# A minibinder against HypA

HypA is a maturation factor that helps deliver nickel to hydrogenases, and the target here came from Bacteroidota. Its binding site combined a hydrophobic face of the N-terminal helix with the exposed edge of the C-terminal strand, bordered by charged side chains.

Target sequence: MHELSIVMSIIQIAEQQAATANAAIIEEIELDIGTLSGIEMNAFEFAWQQAVKYTQLQYAVKNINRITGKAMCLDCDTEFAIERYDDACPFCGAHLLNIIQGKELRVKSLLVS

Starting binder sequence: NNRRRIKVSPEALFALLYIRLVLDLEDEFDEKAKAYLEKEIEEEAQKFMKEHPEVYGKEIPDELFDRLYKELIDRADAIVEEFKRSQ

The predicted pose of the binder on its target:
């Protein structure tokens, strides 16, 4: 399951960054997860709960920024919210869209000590 | 006081994880195509990180970080789109 693999990669990145900063404890982790990232959030949360056991993130507060999908129509230059890649422009019906945001999947910050 | 907030430099790994997730969800790519695209995107991500060493900095402004991250994702998406057009 790719959600578990993604969670394990997030943990690896967080621990590596804490080590680079010479920190012993990760108190908070801030994540950006876009609505177009393809992550099923119930599966992500379940994988997280299991994977953080016995890691530096075991007791960390997890803060998730959900970033709503936004696109610009390349035919009429209108910006609009989208939920799926295959949504048509609501103004002209075109499918040629530029995704402005919503693909995010990253560790944004850590609170360490 | 040892307590501090650090901004995590994007390792190219997050851009690659997003692209691998997208490729795993797409039925149109067989395993050979996925391996090719992952390699091409990894190489572009490494090149991007060399061009923008500031993304490793813990003092990079949020606005600049967000712009560079979007640019990396756009480059990866362009590689996928060019591959689709070559089929």
């Amino acid at each position: 399951m790719h959600e578990l693999s993604i969670v394990m990669s997030i943990i690896q990145i967080a621990e590596q960054q804490a080590a680079t900063a010479n920190a012993a404890i990760i108190e908070e982790i801030e994540l950006d997860i876009g609505t177009l990232s393809g992550i099923e959030m119930n599966a992500f949360e379940f994988a997280w709960q299991q994977a953080v056991k016995y890691t530096q993130l075991q007791y960390a507060v997890k803060n998730i920024n959900r970033i709503t999908g936004k696109a610009m129509c390349l035919d009429c230059d209108t910006e609009f919210a989208i939920e799926r890649y295959d949504d048509a422009c609501p103004f002209c019906g075109a499918h040629l869209l530029n995704i402005i945001q919503g693909k995010e999947l990253r560790v944004k910050s850590l609170l360490v000590s | 006081n040892n307590r501090r907030r650090i901004k995590v430099s994007p390792e190219a790994l997050f851009a690659l994880l997003y692209i691998r997730l997208v490729l795993d969800l797409e039925d149109e790519f067989d395993e050979k195509a996925k391996a090719y695209l992952e390699k091409e995107i990894e190489e572009e991500a490494q090149k991007f990180m060399k061009e923008h060493p500031e993304v490793y900095g813990k003092e990079i402004p949020d606005e600049l970080f967000d712009r560079l991250y979007k640019e990396l994702i756009d480059r990866a998406d362009a590689i996928v789109e060019e591959f689709k057009r070559s089929q």

The 87-residue starting binder paired a short strand with target K108 to V112. Its helix 1 lay against target I6, I10 and I13, and its helix 3 covered target K103 to R106. All structures and changes in binding were computed, and none was checked by experiment. Each variant was built on, and compared with, the best design so far, called the reference.

## The paired strand and helix 1

I6L + D62S in the binder was predicted to weaken binding. Binder I6 had shared a backbone hydrogen bond with target L110 and packed against L110 and V112, while binder D62 only grazed target K108. The variant could not be placed reliably, so its contacts offered no explanation.

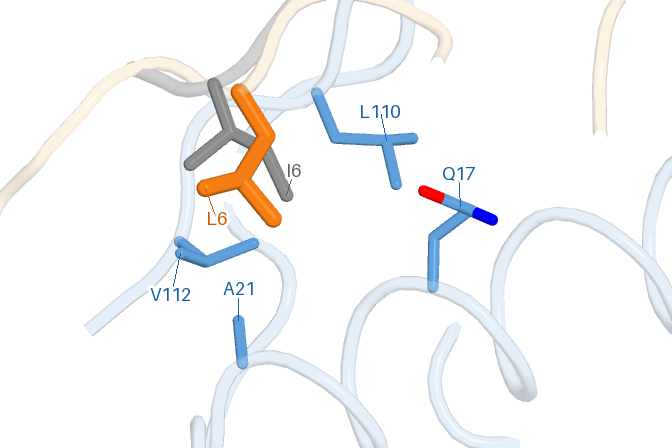
Binder I6L beside target Q17, A21, L110 and V112, with the old side chain gray, the new one orange and target residues blue. The close-ups each come from a single predicted structure, whose polar contacts are dashed; the text goes by what most predictions agree on, which may be fewer bonds.

With F14E + Y69K, the reference was expected to remain by far the better binder. Binder F14 had nestled among target I10, I13, L105 and V107, and binder Y69 had rested on target E104 and R106. No dependable pose emerged, although a charge on that hydrophobic patch was a plausible cost.

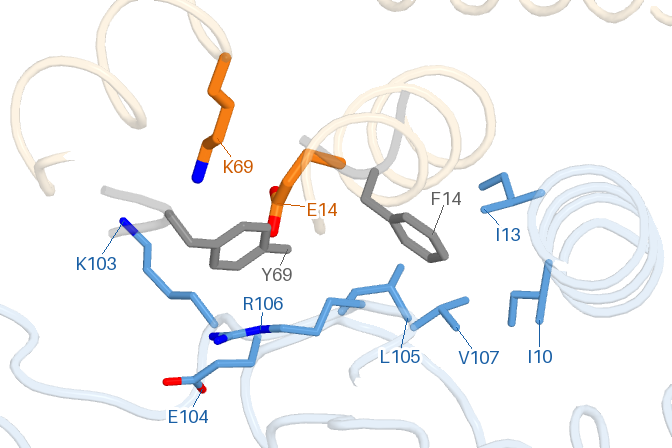
Binder F14E + Y69K with target I10, I13 and K103 to V107.

The computation for R4I + I6Y gave much weaker binding. Both binder positions had paired with the target strand, and R4 had also hydrogen-bonded to the backbone of target A21. Tyrosine may have been too bulky beside target L110 and V112, but the variant's placement was uncertain.

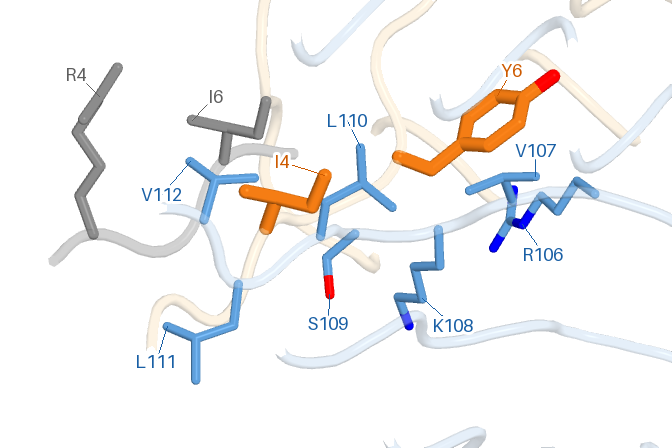
Binder R4I + I6Y laid onto the earlier pose, along target R106 to V112.

For I19K + Y69Q, predicted binding was much higher, and this variant became the reference. Binder K19 brushed target S5 and S9, where isoleucine had made no lasting contact. Binder Q69 hydrogen-bonded to the backbone of target K103, replacing tyrosine's bond to L105. Binder L23 also settled onto target S5 and I6, suggesting that helix 1 had reseated, though neither mutation could be credited alone.

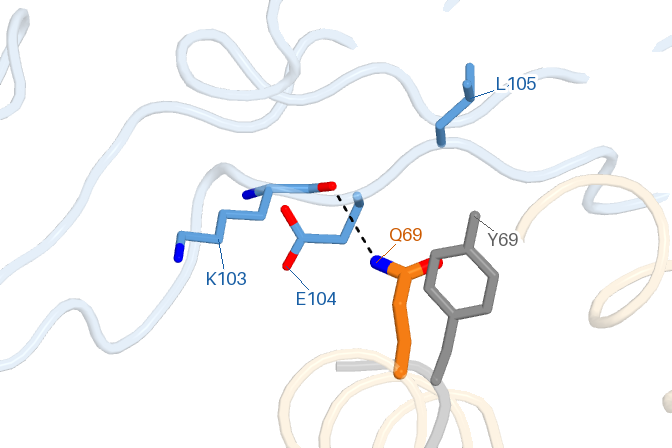
Binder Y69Q with target K103, E104 and L105, the old binder laid onto the new pose.

## The strand and the flank of helix 3

Variant R4S + I6L had sharply decreased modelled affinity relative to the reference. Backbone pairing survived at both positions, but serine lost arginine's hydrogen bond to target A21 and its packing on V112. Leucine leaned on target A21 in place of L110. Pairing alone therefore seemed insufficient without suitable side chains.

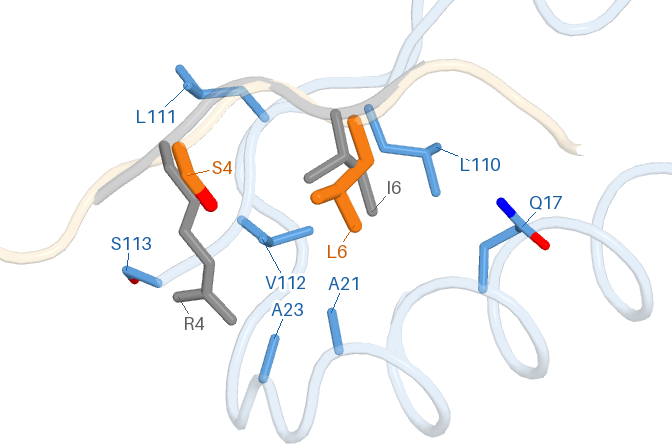
Binder R4S + I6L near target A21, L110 and V112.

D24P + K70Q was predicted to weaken binding greatly. Binder position 24 had no persistent target contact before or after, and position 70 merely traded a light touch on target N98 and I99 for one on K103. These contacts explained little, but proline, which lacks a backbone NH, may have distorted helix 1.

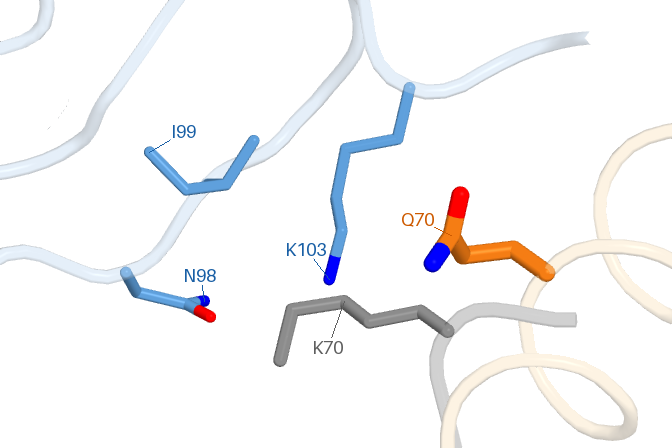
Binder K70Q near target N98, I99 and K103.

Against K7Y + D66Y, the reference was expected to stay the better binder. Binder Y7 packed against target S109, and binder Y66 reached target D32, I67 and E104. However, the salt bridge from binder D66 to target R106 disappeared, as did a hydrogen bond from binder R20 to target K103. The added packing apparently did not repay these losses.

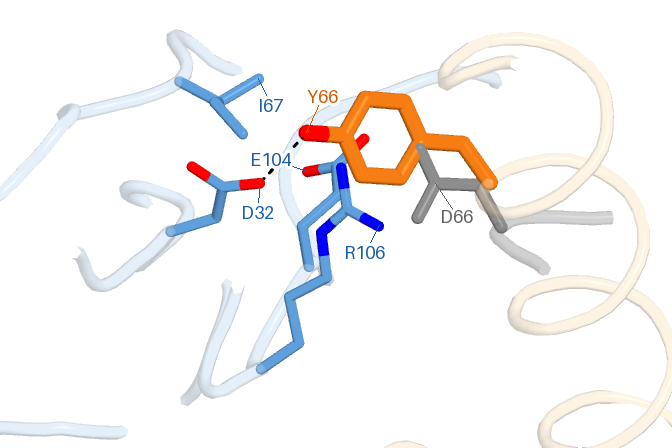
Binder D66Y among target D32, I67, E104 and R106.

## Helix 1 and the surroundings of target R106

Much tighter binding was computed for R20H + A45Y, which became the reference. Binder H20 kept arginine's hydrogen bond to the backbone of target S37 and its contact with L105, while adding packing on target I6 and I39. The compact ring plausibly suited this hydrophobic recess. Binder Y45 made no stable target contact, although it might have contributed through the fold.

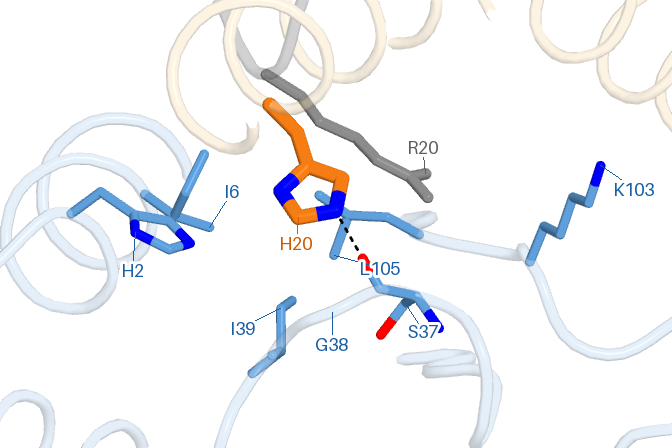
Binder R20H among target I6, S37, I39, K103 and L105.

For L13F + F65D, predicted binding was much lower. Binder L13, originally against target I13, lay on target R106 and V107 in this reference, and phenylalanine retained only R106. Binder D65 formed a salt bridge with target R106, while binder D62 lost its own. The new bridge may thus have only replaced another, at the price of an aromatic surface.

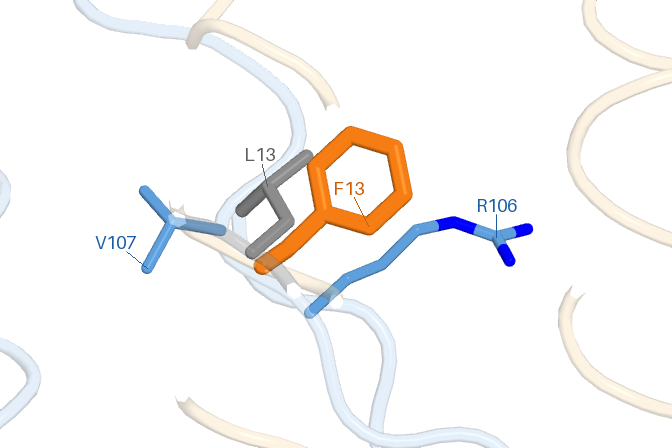
Binder L13F beside target R106 and V107.

Variant A12D + L72F roughly matched the reference in modelled affinity and was not kept. Binder D12 packed against target I13 as alanine had, and binder position 72 stayed out of regular contact. Both sites appeared to tolerate these substitutions.

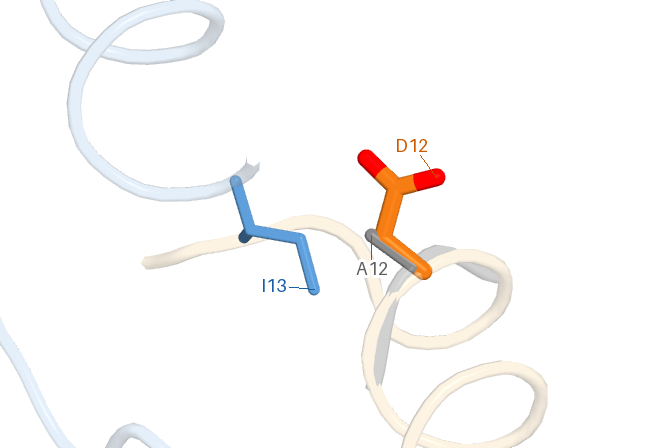
Binder A12D beside target I13.

L13P + Q69H was predicted to weaken binding. Proline lost leucine's contact with target V107. Histidine stayed against target E104 but lacked the hydrogen bond that binder Q69 by then made to the backbone of target L105. Either loss could have loosened the hold on the target strand.

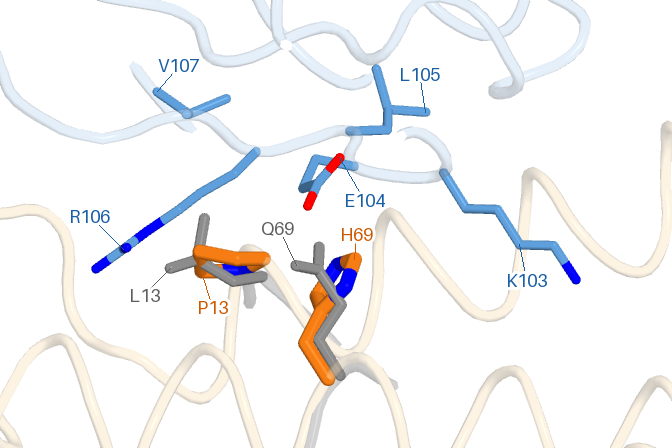
Binder L13P + Q69H along target K103 to V107.

L13D + D24L was expected to outperform the reference as a binder, and both mutations were carried forward. Binder D13 preserved the packing on target R106 and V107, adding a salt bridge to the former and a hydrogen bond to the backbone of the latter. A short polar side chain can satisfy an exposed strand edge as leucine cannot. Binder L24 also packed against target G38, so the credit could not be divided.

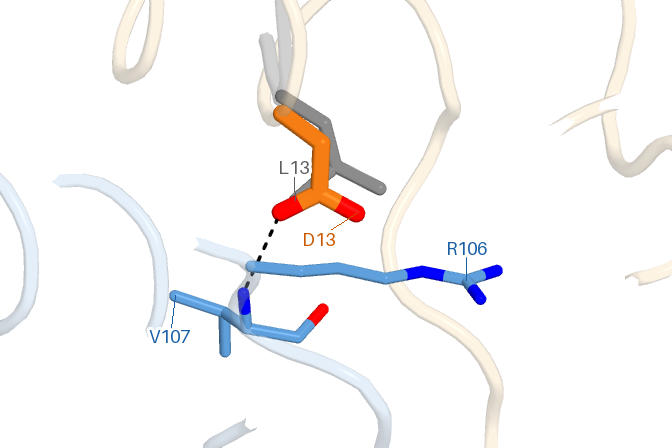
Binder L13D beside target R106 and V107.

## The charged rim and the hydrophobic groove

The computation for R5V + D77E gave essentially unaltered binding, and the reference stood. Valine gave up binder R5's salt bridge to target E28 and hydrogen bond to target S109, while binder E77 maintained the bridge to target K103. Either the arginine's contacts mattered little or gains elsewhere offset their loss.

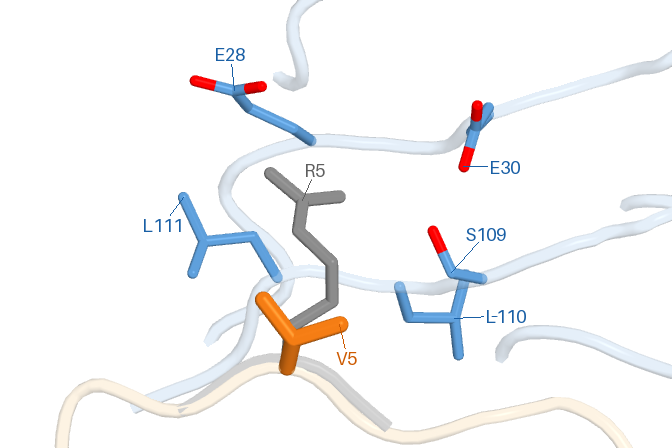
Binder R5V near target E28, S109 and L111.

For D13N + L24K, predicted binding was steady, and the pair was not adopted. Asparagine lost the salt bridge to target R106 but kept the hydrogen bond to the V107 backbone, and lysine gave up the packing on target G38. This suggested that the backbone bond mattered more than charge at binder position 13.

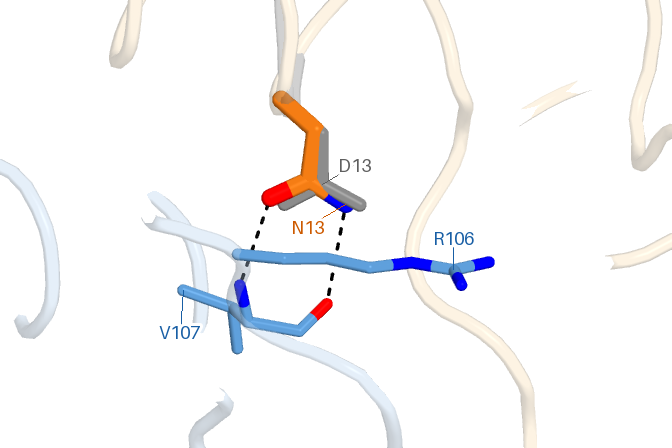
Binder D13N beside target R106 and V107.

Variant L16R + F65Y had decreased modelled affinity. Binder L16 had filled the groove formed by target I6, I10, I13 and L105. Arginine reached the backbone of target L105 but left I6 and brought a charge into nonpolar surroundings, probably at a cost in desolvation. Binder Y65 still rested on target R106, although binder D13 lost its bridge there.

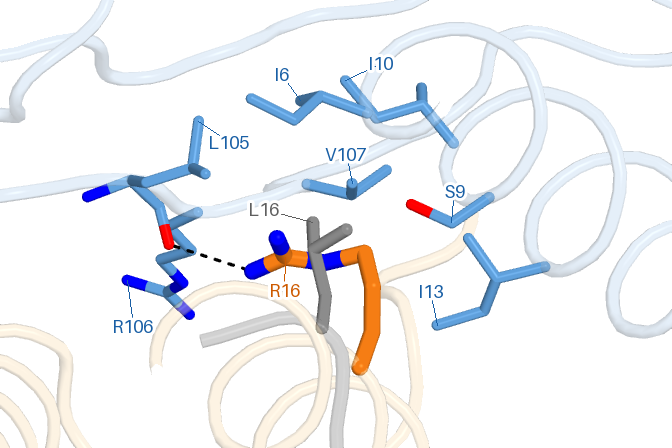
Binder L16R among target I6, I10, I13, L105 and V107.

D13N + L21M was predicted to leave binding about as it was, so the reference remained. Binder N13 again held the backbone of target V107. Binder position 21, which had touched the target in the starting design, now made no sustained contact as either leucine or methionine.

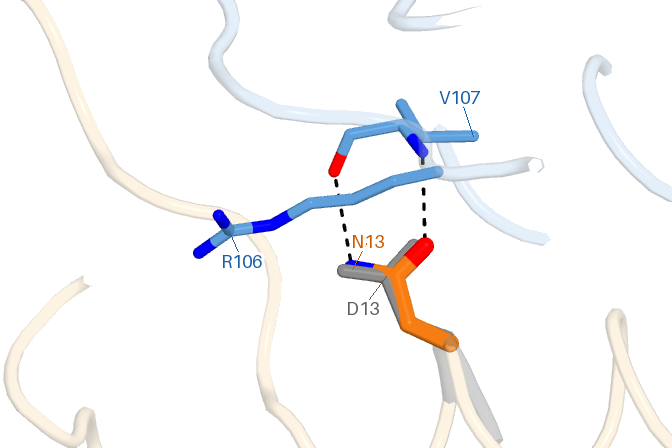
Binder D13N with target R106 and V107.

Compared with R4V + F65E, the reference was expected to be the better binder. Valine, like serine earlier, kept the backbone pairing with target V112 but lost the packing there and the bond to target A21. Binder E65 scarcely reached target R106, and binder D66 replaced D13 as a bridging partner of that arginine. An opposite charge seemed a poor substitute for the ring, though either mutation could have been responsible.

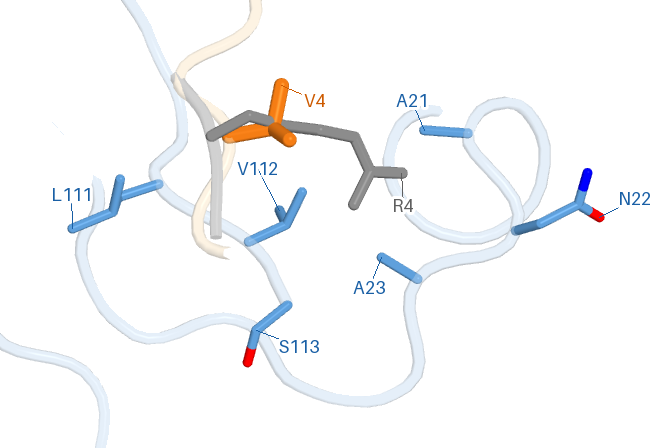
Binder R4V near target A21, L111 and V112.

Essentially unchanged binding was computed for D13N + F65Y, which was not retained. Tyrosine lay against target R106 as phenylalanine had, and asparagine kept its bond to target V107. Because F65Y was tolerated here, L16R became the likelier cause of the earlier decline with L16R + F65Y.

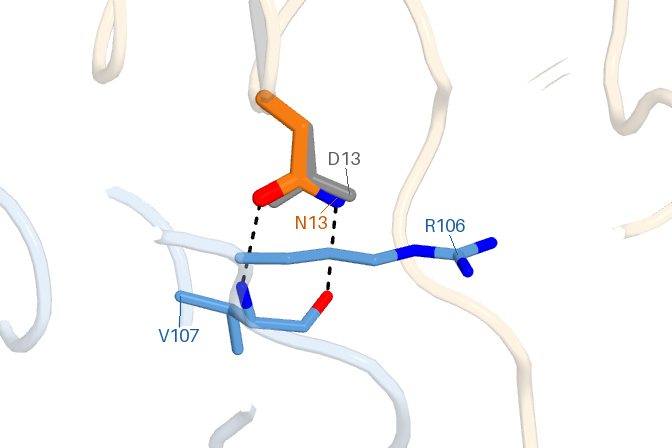
Binder D13N next to target R106 and V107.

For F65I + D77A, predicted binding was lower. Isoleucine still touched target R106 but offered no flat ring to its guanidinium group, and alanine removed the salt bridge to target K103. Binder D27 also lost a hydrogen bond to target H2. The effects of the two mutations could not be separated.

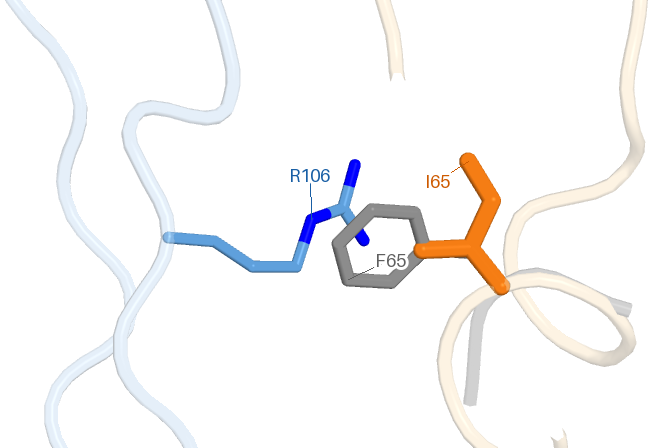
Binder F65I beside target R106.

## The whole interface

The best design carried L13D + I19K + R20H + D24L + A45Y + Y69Q. It was predicted to bind far better than the start, with a confidently modelled interface.

Final binder sequence: NNRRRIKVSPEADFALLYKHLVLLLEDEFDEKAKAYLEKEIEEEYQKFMKEHPEVYGKEIPDELFDRLQKELIDRADAIVEEFKRSQ

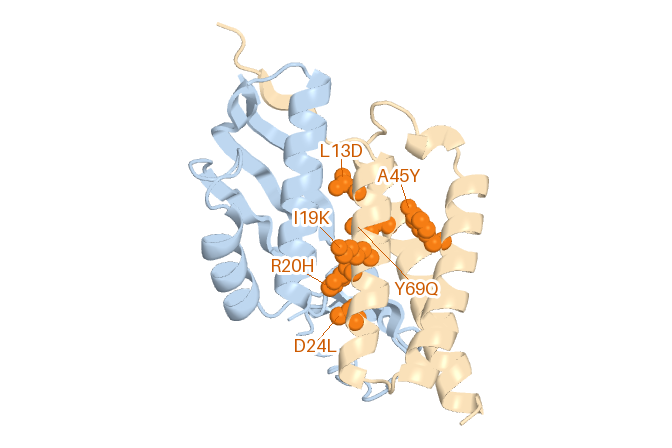
The final complex, with the target pale blue, the binder pale orange and side chains that differ from the start as orange spheres.

The predictions favored a binder strand paired with target L110 and V112, with arginine at binder position 4 and isoleucine at 6. On helix 1, they favored hydrophobic L16 in the groove, compact H20 against target I6, I39 and L105, and K19 near target S9. Aspartate or asparagine at binder position 13 served to bond with the backbone of target V107. On helix 3, they favored an aromatic residue at 65 against target R106, glutamine at 69 reaching the target backbone, and an acidic residue at 77 facing target K103.

Since mutations came in pairs, these individual preferences remained inferences. The predictions disfavored variants that put charge in the hydrophobic groove, introduced proline into helix 1, replaced binder R4 or I6, or removed the ring at binder position 65.